# Side-chain chemistry at a nanobody interface with the protease Prp

A surface that mixes oily side chains with hydroxyls, carboxylates and exposed backbone poses a double problem: a binder has to cover the nonpolar parts without stranding the polar groups away from water. The site examined here, on the ribosomal processing cysteine protease Prp from Eubacteriaceae, was such a surface, formed by a helix and its neighbouring strands and loops. Everything said below about structure and binding was computed, and none of it was measured.

Target sequence: MIQINVWEDEEQKIKKFLVKGHAGYGEEGWDIVCSAVSALTIATLNGLTEYVSIPLDIEIEDGYVYCAITTKMSKLQTIQSQAILQTMKLAFENIVDEYGEYVKMDKMKI

Starting nanobody (VHH): QVQLVESGGGLVQVGGSLRLSCVVSGSISSMLLIGWYRQAPGKRREMVADIFFLGAINYAGSVKGRFTISRDNAKKTSYLQMNNVKPEDTGVYYCRLINPRAYWGQGTQVTVSS

Predicted structure:
Amino acid sequence: MIQINVWEDEEQKIKKFLVKGHAGYGEEGWDIVCSAVSALTIATLNGLTEYVSIPLDIEIEDGYVYCAITTKMSKLQTIQSQAILQTMKLAFENIVDEYGEYVKMDKMKI
Amino acid sequence: QVQLVESGGGLVQVGGSLRLSCVVSGSISSMLLIGWYRQAPGKRREMVADIFFLGAINYAGSVKGRFTISRDNAKKTSYLQMNNVKPEDTGVYYCRLINPRAYWGQGTQVTVSS
């Protein structure tokens, strides 16, 4: 089971997210979902760090990625980061809709 | 500074086995995606295998069933177990890390002889 947590502020801006899970146990649907979630997570981190160029609080361990924006951002950086993060969230929602036996997403308030 | 160092390359006979290692050192604590690429003389570099932080593994069709990729996150190391090697497996094998920026190793030569 992959668990995705997204933390939103009162303006529904994403400030933190967590992706965690164990390696699949040989089921075909697991490999597809695991690859899709992994690739989206990596693309999001790359866009935030390399394109928007904002410092992030990132924790990466086996089967675990945590990312938080804890620094103040410019107006432009806020727009850019939210476009990337909201794209990630929308994609995760679609994956959960199709593969709800393998992945779950919880939205949380800060 | 991040470095990727491959080892374990060398000469192997057709049908034999070889195990490659890639050690990641420097200011990186873990590996989002680590994998292996190879380049034969006169050919483009091609993907061989990779493994994501959630455990999904991908293989090139030409090596599926013969090669096995694994990772040891505590040692920041990836392994490529090459079994039943063929002459077409000859080439320079490169380790690639994405975290989230891409990094490449220097390569290790694998030569399959009859």
């Amino acid at each position: 089971m992959i668990q995705i947590n997204v933390w939103e502020d009162e303006e529904q801006k994403i400030k933190k997210f967590l992706v965690k899970g164990h390696a699949g146990y040989g089921e075909e649907g697991w490999d597809i979902v695991c690859s899709a979630v992994s690739a989206l997570t990596i693309a999001t981190l790359n866009g935030l760090t390399e394109y928007v160029s904002i410092p992030l609080d990132i924790e990466i361990e086996d089967g675990y990625v945590y990312c938080a924006i804890t620094t103040k951002m410019s107006k432009l950086q806020t727009i850019q980061s939210q476009a990337i993060l909201q794209t990630m969230k929308l994609a995760f929602e679609n994956i959960v809709d199709e593969y709800g036996e393998y992945v779950k997403m919880d939205k949380m308030k800060i | 500074q991040v470095q990727l160092v491959e080892s374990g390359g060398g000469l192997v006979q057709v049908g034999g086995s070889l195990r490659l290692s890639c050690v990641v050192s420097g200011s990186i604590s873990s590996m989002l995606l680590i994998g292996w690429y190879r380049q034969a003389p006169g050919k483009r570099r091609e993907m061989v295998a990779d493994i994501f932080f959630l455990g999904a593994i991908n293989y090139a069709g030409s090596v599926k069933g013969r090669f096995t990729i694994s990772r040891d996150n505590a040692k920041k190391t990836s392994y490529l177990q090459m079994n039943n090697v063929k002459p077409e497996d000859t080439g320079v094998y490169y380790c690639r890390l994405i975290n989230p920026r891409a990094y490449w190793g220097q390569g290790t030569q694998v030569t399959v002889s009859s």

Residues were numbered sequentially along each chain, without an antibody numbering scheme. The nanobody approached with all three binding loops (CDRs): CDR2 lay between the target's helix and strands, CDR1 beside it, and CDR3 farther along the helix. Each mutant was made from and compared with the reference, the best design up to that point, initially the starting nanobody.

## F53R

The CDR2 mutation F53R greatly reduced predicted binding. The phenylalanine had nestled among target V19, S38, T41, G63, Y64 and V65, with a backbone hydrogen bond to G63. The arginine mutant could not be placed reliably, perhaps because this largely nonpolar pocket offered little compensation for burying a charge.

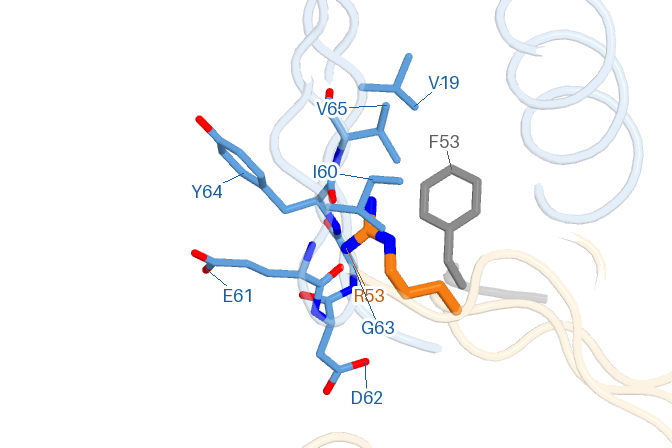
F53R laid onto the reference pose near target V19, Y64 and V65, with the old side chain gray, the new one orange and target residues blue. Here and below, any dashes link polar atoms that lie close in one sampled model; the discussion ignores those that don't recur across predictions.

## L54K

Predicted affinity was also far lower with L54K, the next position in CDR2. Leucine had fitted against target I2, K20, G21, C34, V37 and G63. No dependable pose emerged with lysine, whose charged tip was probably ill suited to these uncharged surfaces and to the neighbouring target lysine.

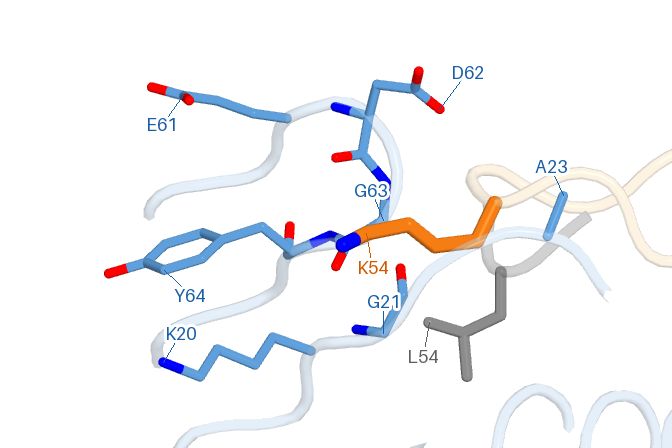
L54K laid onto the reference pose near target K20, G21 and G63.

## I98L

I98L, in CDR3, left predicted binding essentially unchanged. Leucine rested against target I42, which isoleucine had only grazed, but the closer contact brought no evident gain and the mutation was not kept.

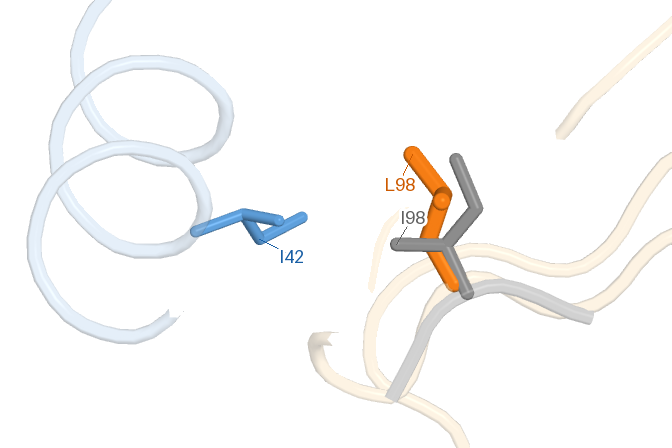
I98L beside target I42.

## S29V and F53I

Combining S29V in CDR1 with F53I in CDR2 made the nanobody much less likely to bind, by the model. S29 had only brushed target I60, whereas F53 had filled the pocket by target V19 and Y64. The mutant's pose was uncertain. Loss of the ring was the likelier cause, although this pair could not separate the two effects.

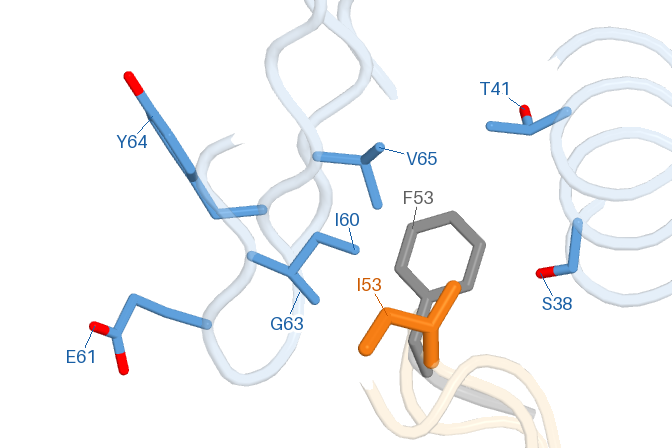
F53I near target T41, Y64 and V65.

## L32G

Predicted binding fell sharply with L32G in CDR1. The leucine had bridged target I42 on the helix and I60 on a strand, and without it no convincing complex was found. Glycine presumably left this hydrophobic patch uncovered and may have loosened the loop.

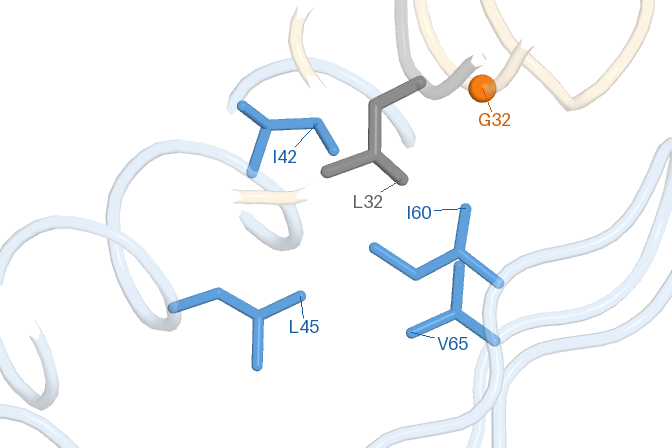
L32G near target I42, L45 and I60.

## P100S

The CDR3 mutation P100S gave a far lower predicted affinity. Proline had lain against target L45 and N46, and the serine mutant had no well-defined pose. Serine offered less nonpolar surface and lacked the ring that restrains the backbone, and either loss could have mattered.

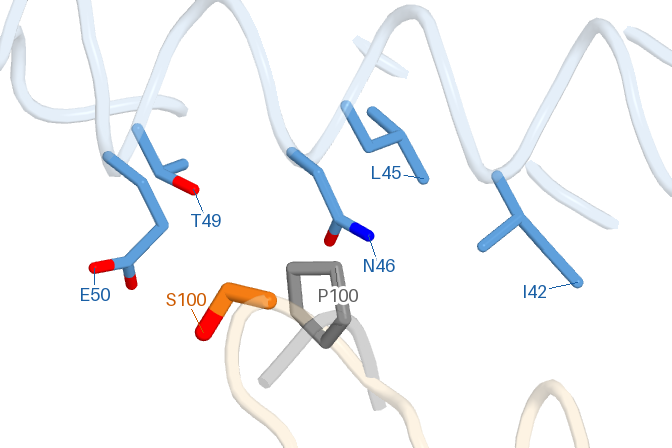
P100S near target L45 and N46.

## P100I

With P100I, predicted binding was again greatly reduced. Isoleucine could in principle have covered target L45 as proline did, yet the model found no trustworthy arrangement. Hydrophobicity alone was apparently insufficient, which pointed to proline's shape or rigidity.

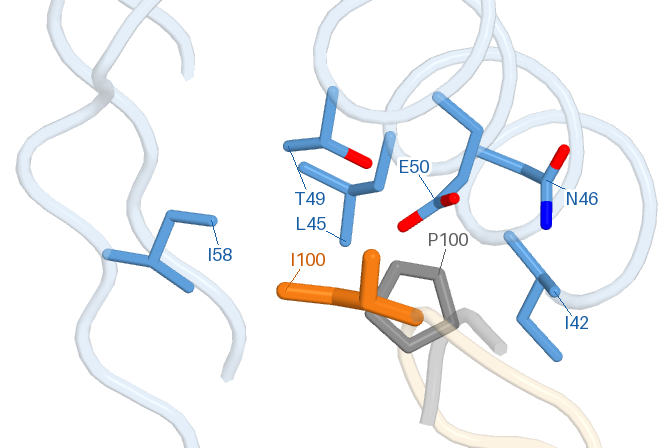
P100I near target L45, N46 and T49.

## F53I

On its own, F53I made binding much less likely, by the model. The pose was again unresolved, so this mutation sufficed to explain the earlier result with S29V. A shorter, branched side chain probably could not reproduce the flat ring's fit against target V19, Y64 and V65.

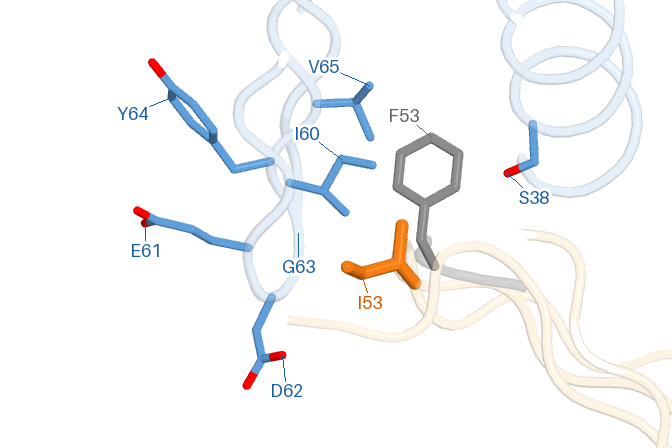
F53I near target S38, Y64 and V65.

## S30G

S30G, in CDR1, improved predicted binding and became the reference. Serine had pressed against target I60, which glycine scarcely reached. Elsewhere, binder L32 gained contact with target L45 and binder L54 with target V19, while binder F53 stopped packing against target G63 but kept their hydrogen bond. Removing the side chain may have let the loops settle more closely.

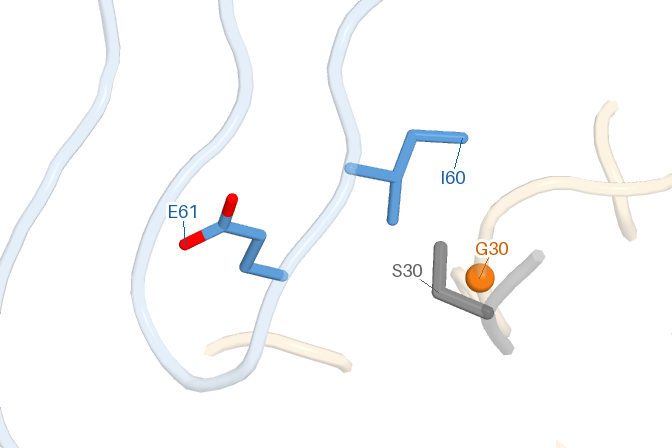
S30G near target I60 and E61.

## L54V

Predicted affinity was lower for L54V. Valine preserved the backbone hydrogen bond that leucine made to target A23 in the reference, and still touched C34, but lost target I2, V19, K20, G21, V37 and G63. It seemed too short for the recess, and a new contact between binder L32 and target V65 did not compensate.

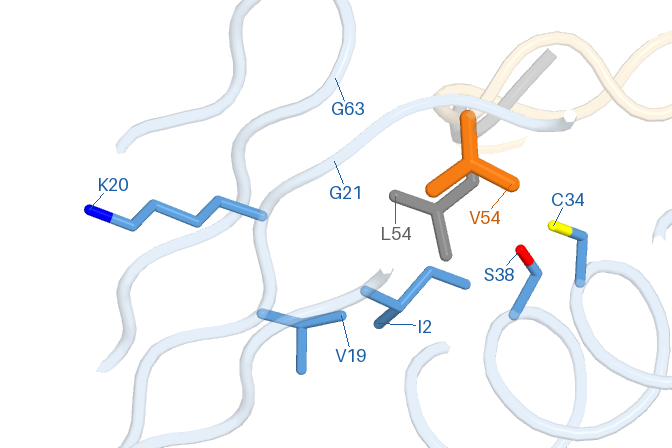
L54V near target V19, G21 and C34.

## F52I and R101G

Together, F52I in CDR2 and R101G in CDR3 reduced predicted binding. Phenylalanine had covered target S35, S38 and I42, while isoleucine met C34 and S38. Glycine gave up the arginine's contact with target E50, a salt bridge in the starting design, although binder P100 gained a backbone hydrogen bond to target N46. Neither mutation could be blamed individually.

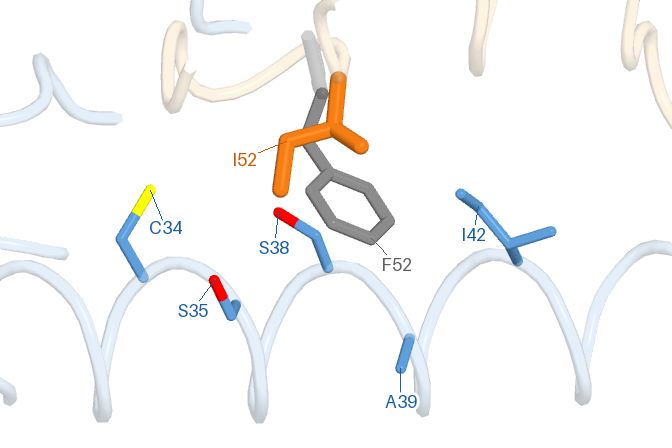
F52I near target C34, S35, S38 and I42.

## A102P

Predicted binding was about the same with A102P in CDR3. Neither residue made a lasting contact with the target, and any stiffening of the loop brought no evident benefit. Alanine was retained.

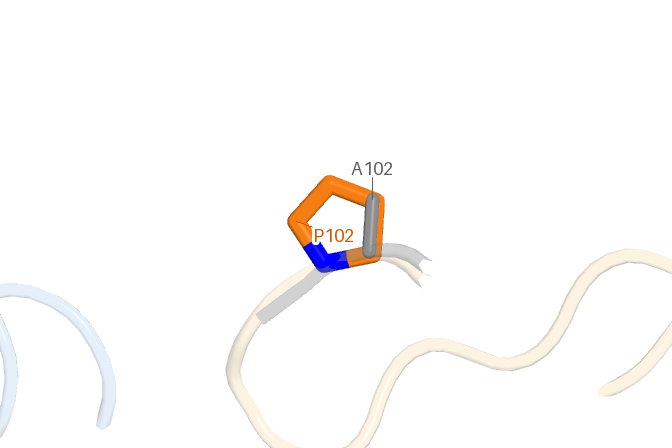
A102P, with no target residue close enough to be drawn.

## F53P and N58S

The CDR2 pair F53P and N58S lowered predicted affinity. Proline sat against target S38 and I42, abandoning V19, T41, Y64 and V65; having no backbone NH, it also could not donate a hydrogen bond, and the one to target G63 disappeared. Serine lost the asparagine's faint contact with target S35. Binder L32 and L33 gained contacts as binder F52 left target I42. The emptied pocket was the more plausible cause, though it was not isolated.

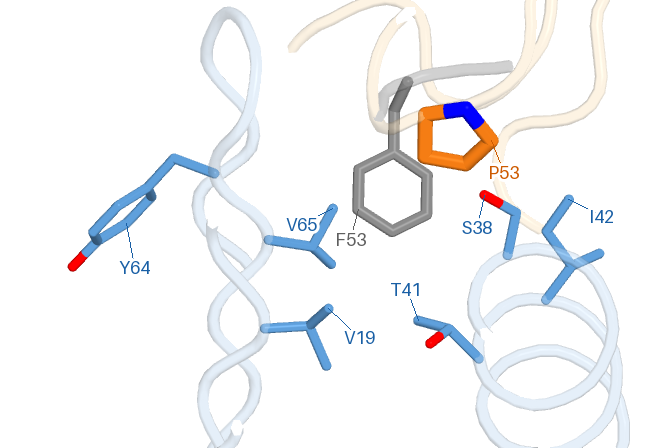
F53P near target V19, S38, I42 and Y64.

## S29T and I98Q

With S29T in CDR1 and I98Q in CDR3, the nanobody was more likely to bind, by the model, and both were carried into the new reference. Threonine, like serine, remained marginal to target I60. Glutamine lay against target I42 more fully than isoleucine had, but leucine had done so too without benefit. The contacts therefore did not explain the gain or assign it to either mutation.

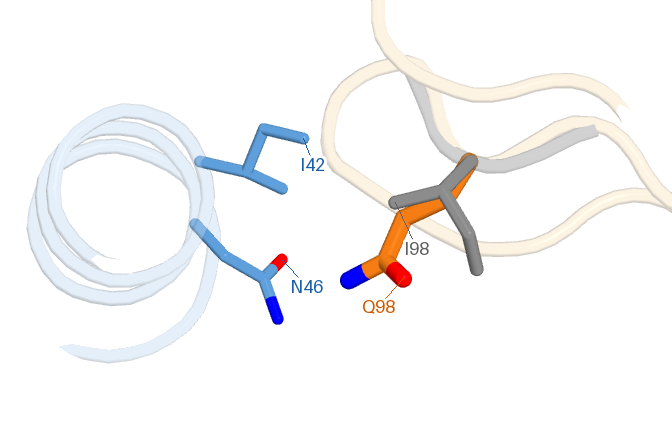
I98Q near target I42 and N46.

## P100Y

P100Y caused a large drop in predicted affinity. Tyrosine kept target L45 and exchanged N46 for T49. Binder L32 lost target L45 and binder L54 lost target V19, while binder F53 returned to target G63. This reversed the shifts seen with S30G, suggesting that the bulky ring displaced the whole nanobody.

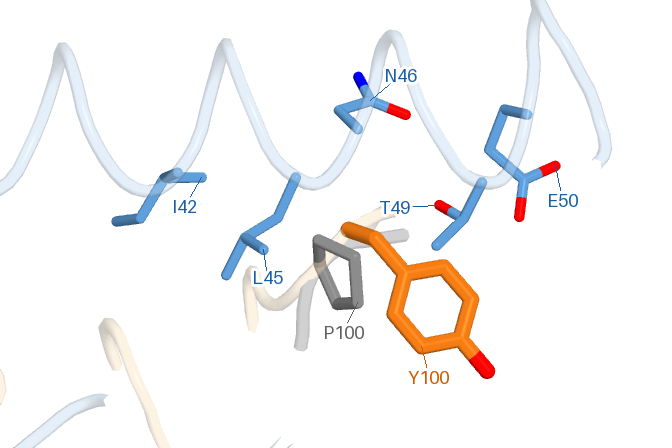
P100Y near target L45, N46 and T49.

## P100L

Predicted binding was reduced by P100L, though less severely. Leucine reached target L45, T49 and I58 but left N46. Binder L32, Q98 and R101 lost their contacts with target L45, I42 and E50, respectively. A longer reach at one position apparently came at its neighbours' expense.

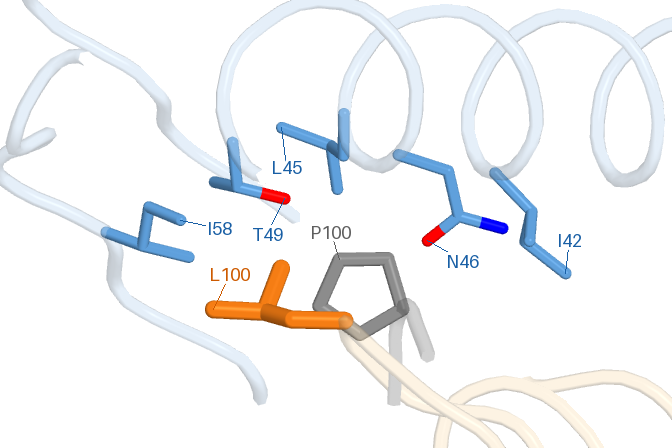
P100L near target L45, T49 and I58.

## G30L

The CDR1 mutation G30L made binding far less likely, by the model. Leucine lay against target I60 and E61, where glycine had hardly touched, so the added contact was no advantage. Since glycine had also outperformed serine, the position probably required minimal bulk or glycine's backbone freedom.

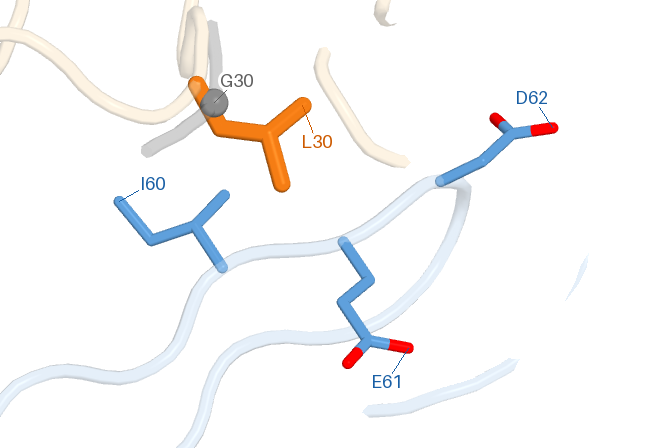
G30L near target I60 and E61.

## F52S

Predicted affinity was higher with F52S in CDR2, which became the reference. The ring's packing on target S35, S38 and I42 gave way to a hydrogen bond with S38. Binder L33 came against target I42, while binder L54 lost target I2, K20 and C34. A small hydroxyl plausibly matched this serine-bearing stretch of helix better than a ring did.

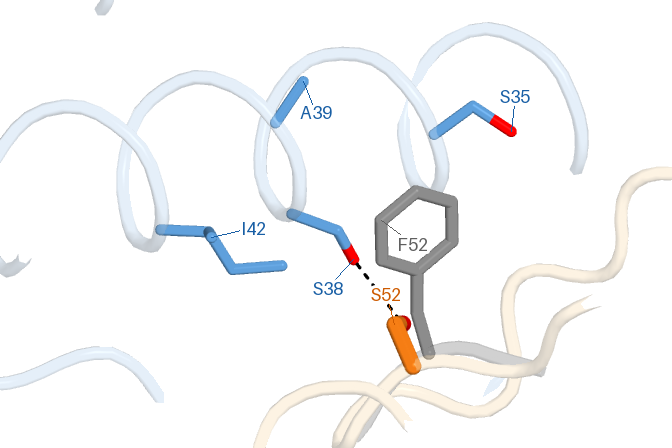
F52S near target S35, S38 and I42.

## The resulting design

The best design carried S29T, S30G, F52S and I98Q. Its predicted binding was greatly improved over the start, and its interface was modelled with confidence.

Final sequence: QVQLVESGGGLVQVGGSLRLSCVVSGSITGMLLIGWYRQAPGKRREMVADISFLGAINYAGSVKGRFTISRDNAKKTSYLQMNNVKPEDTGVYYCRLQNPRAYWGQGTQVTVSS

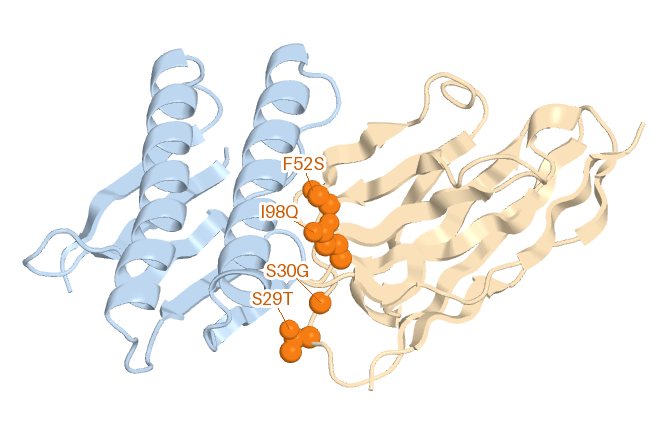
The final complex, with the target pale blue, the binder pale orange and side chains that differ from the start as orange spheres.

## What the predictions favored

The predictions favored a hydrophobic core of binder residues: an aromatic ring at 53 against target V19, Y64 and V65, a leucine at 54 against target G21 and V37, and a leucine at 32 across target I42, L45 and I60. Backbone hydrogen bonds from binder 53 and 54 to target G63 and A23 accompanied this packing. Proline at binder 100, on target L45 and N46, outperformed every replacement tried.

Around this core, small residues were preferred: glycine at binder 30, and serine at 52 to pair with target S38. Binder T29 and Q98 were supported only as a pair, and the contacts of binder N73 with target D62 and binder R101 with target E50 were never tested alone. The changes to avoid, by the model, were charged or smaller side chains at binder 53 and 54, removal of the side chain at 32, and added bulk at 30 or 100, even where it created new contacts.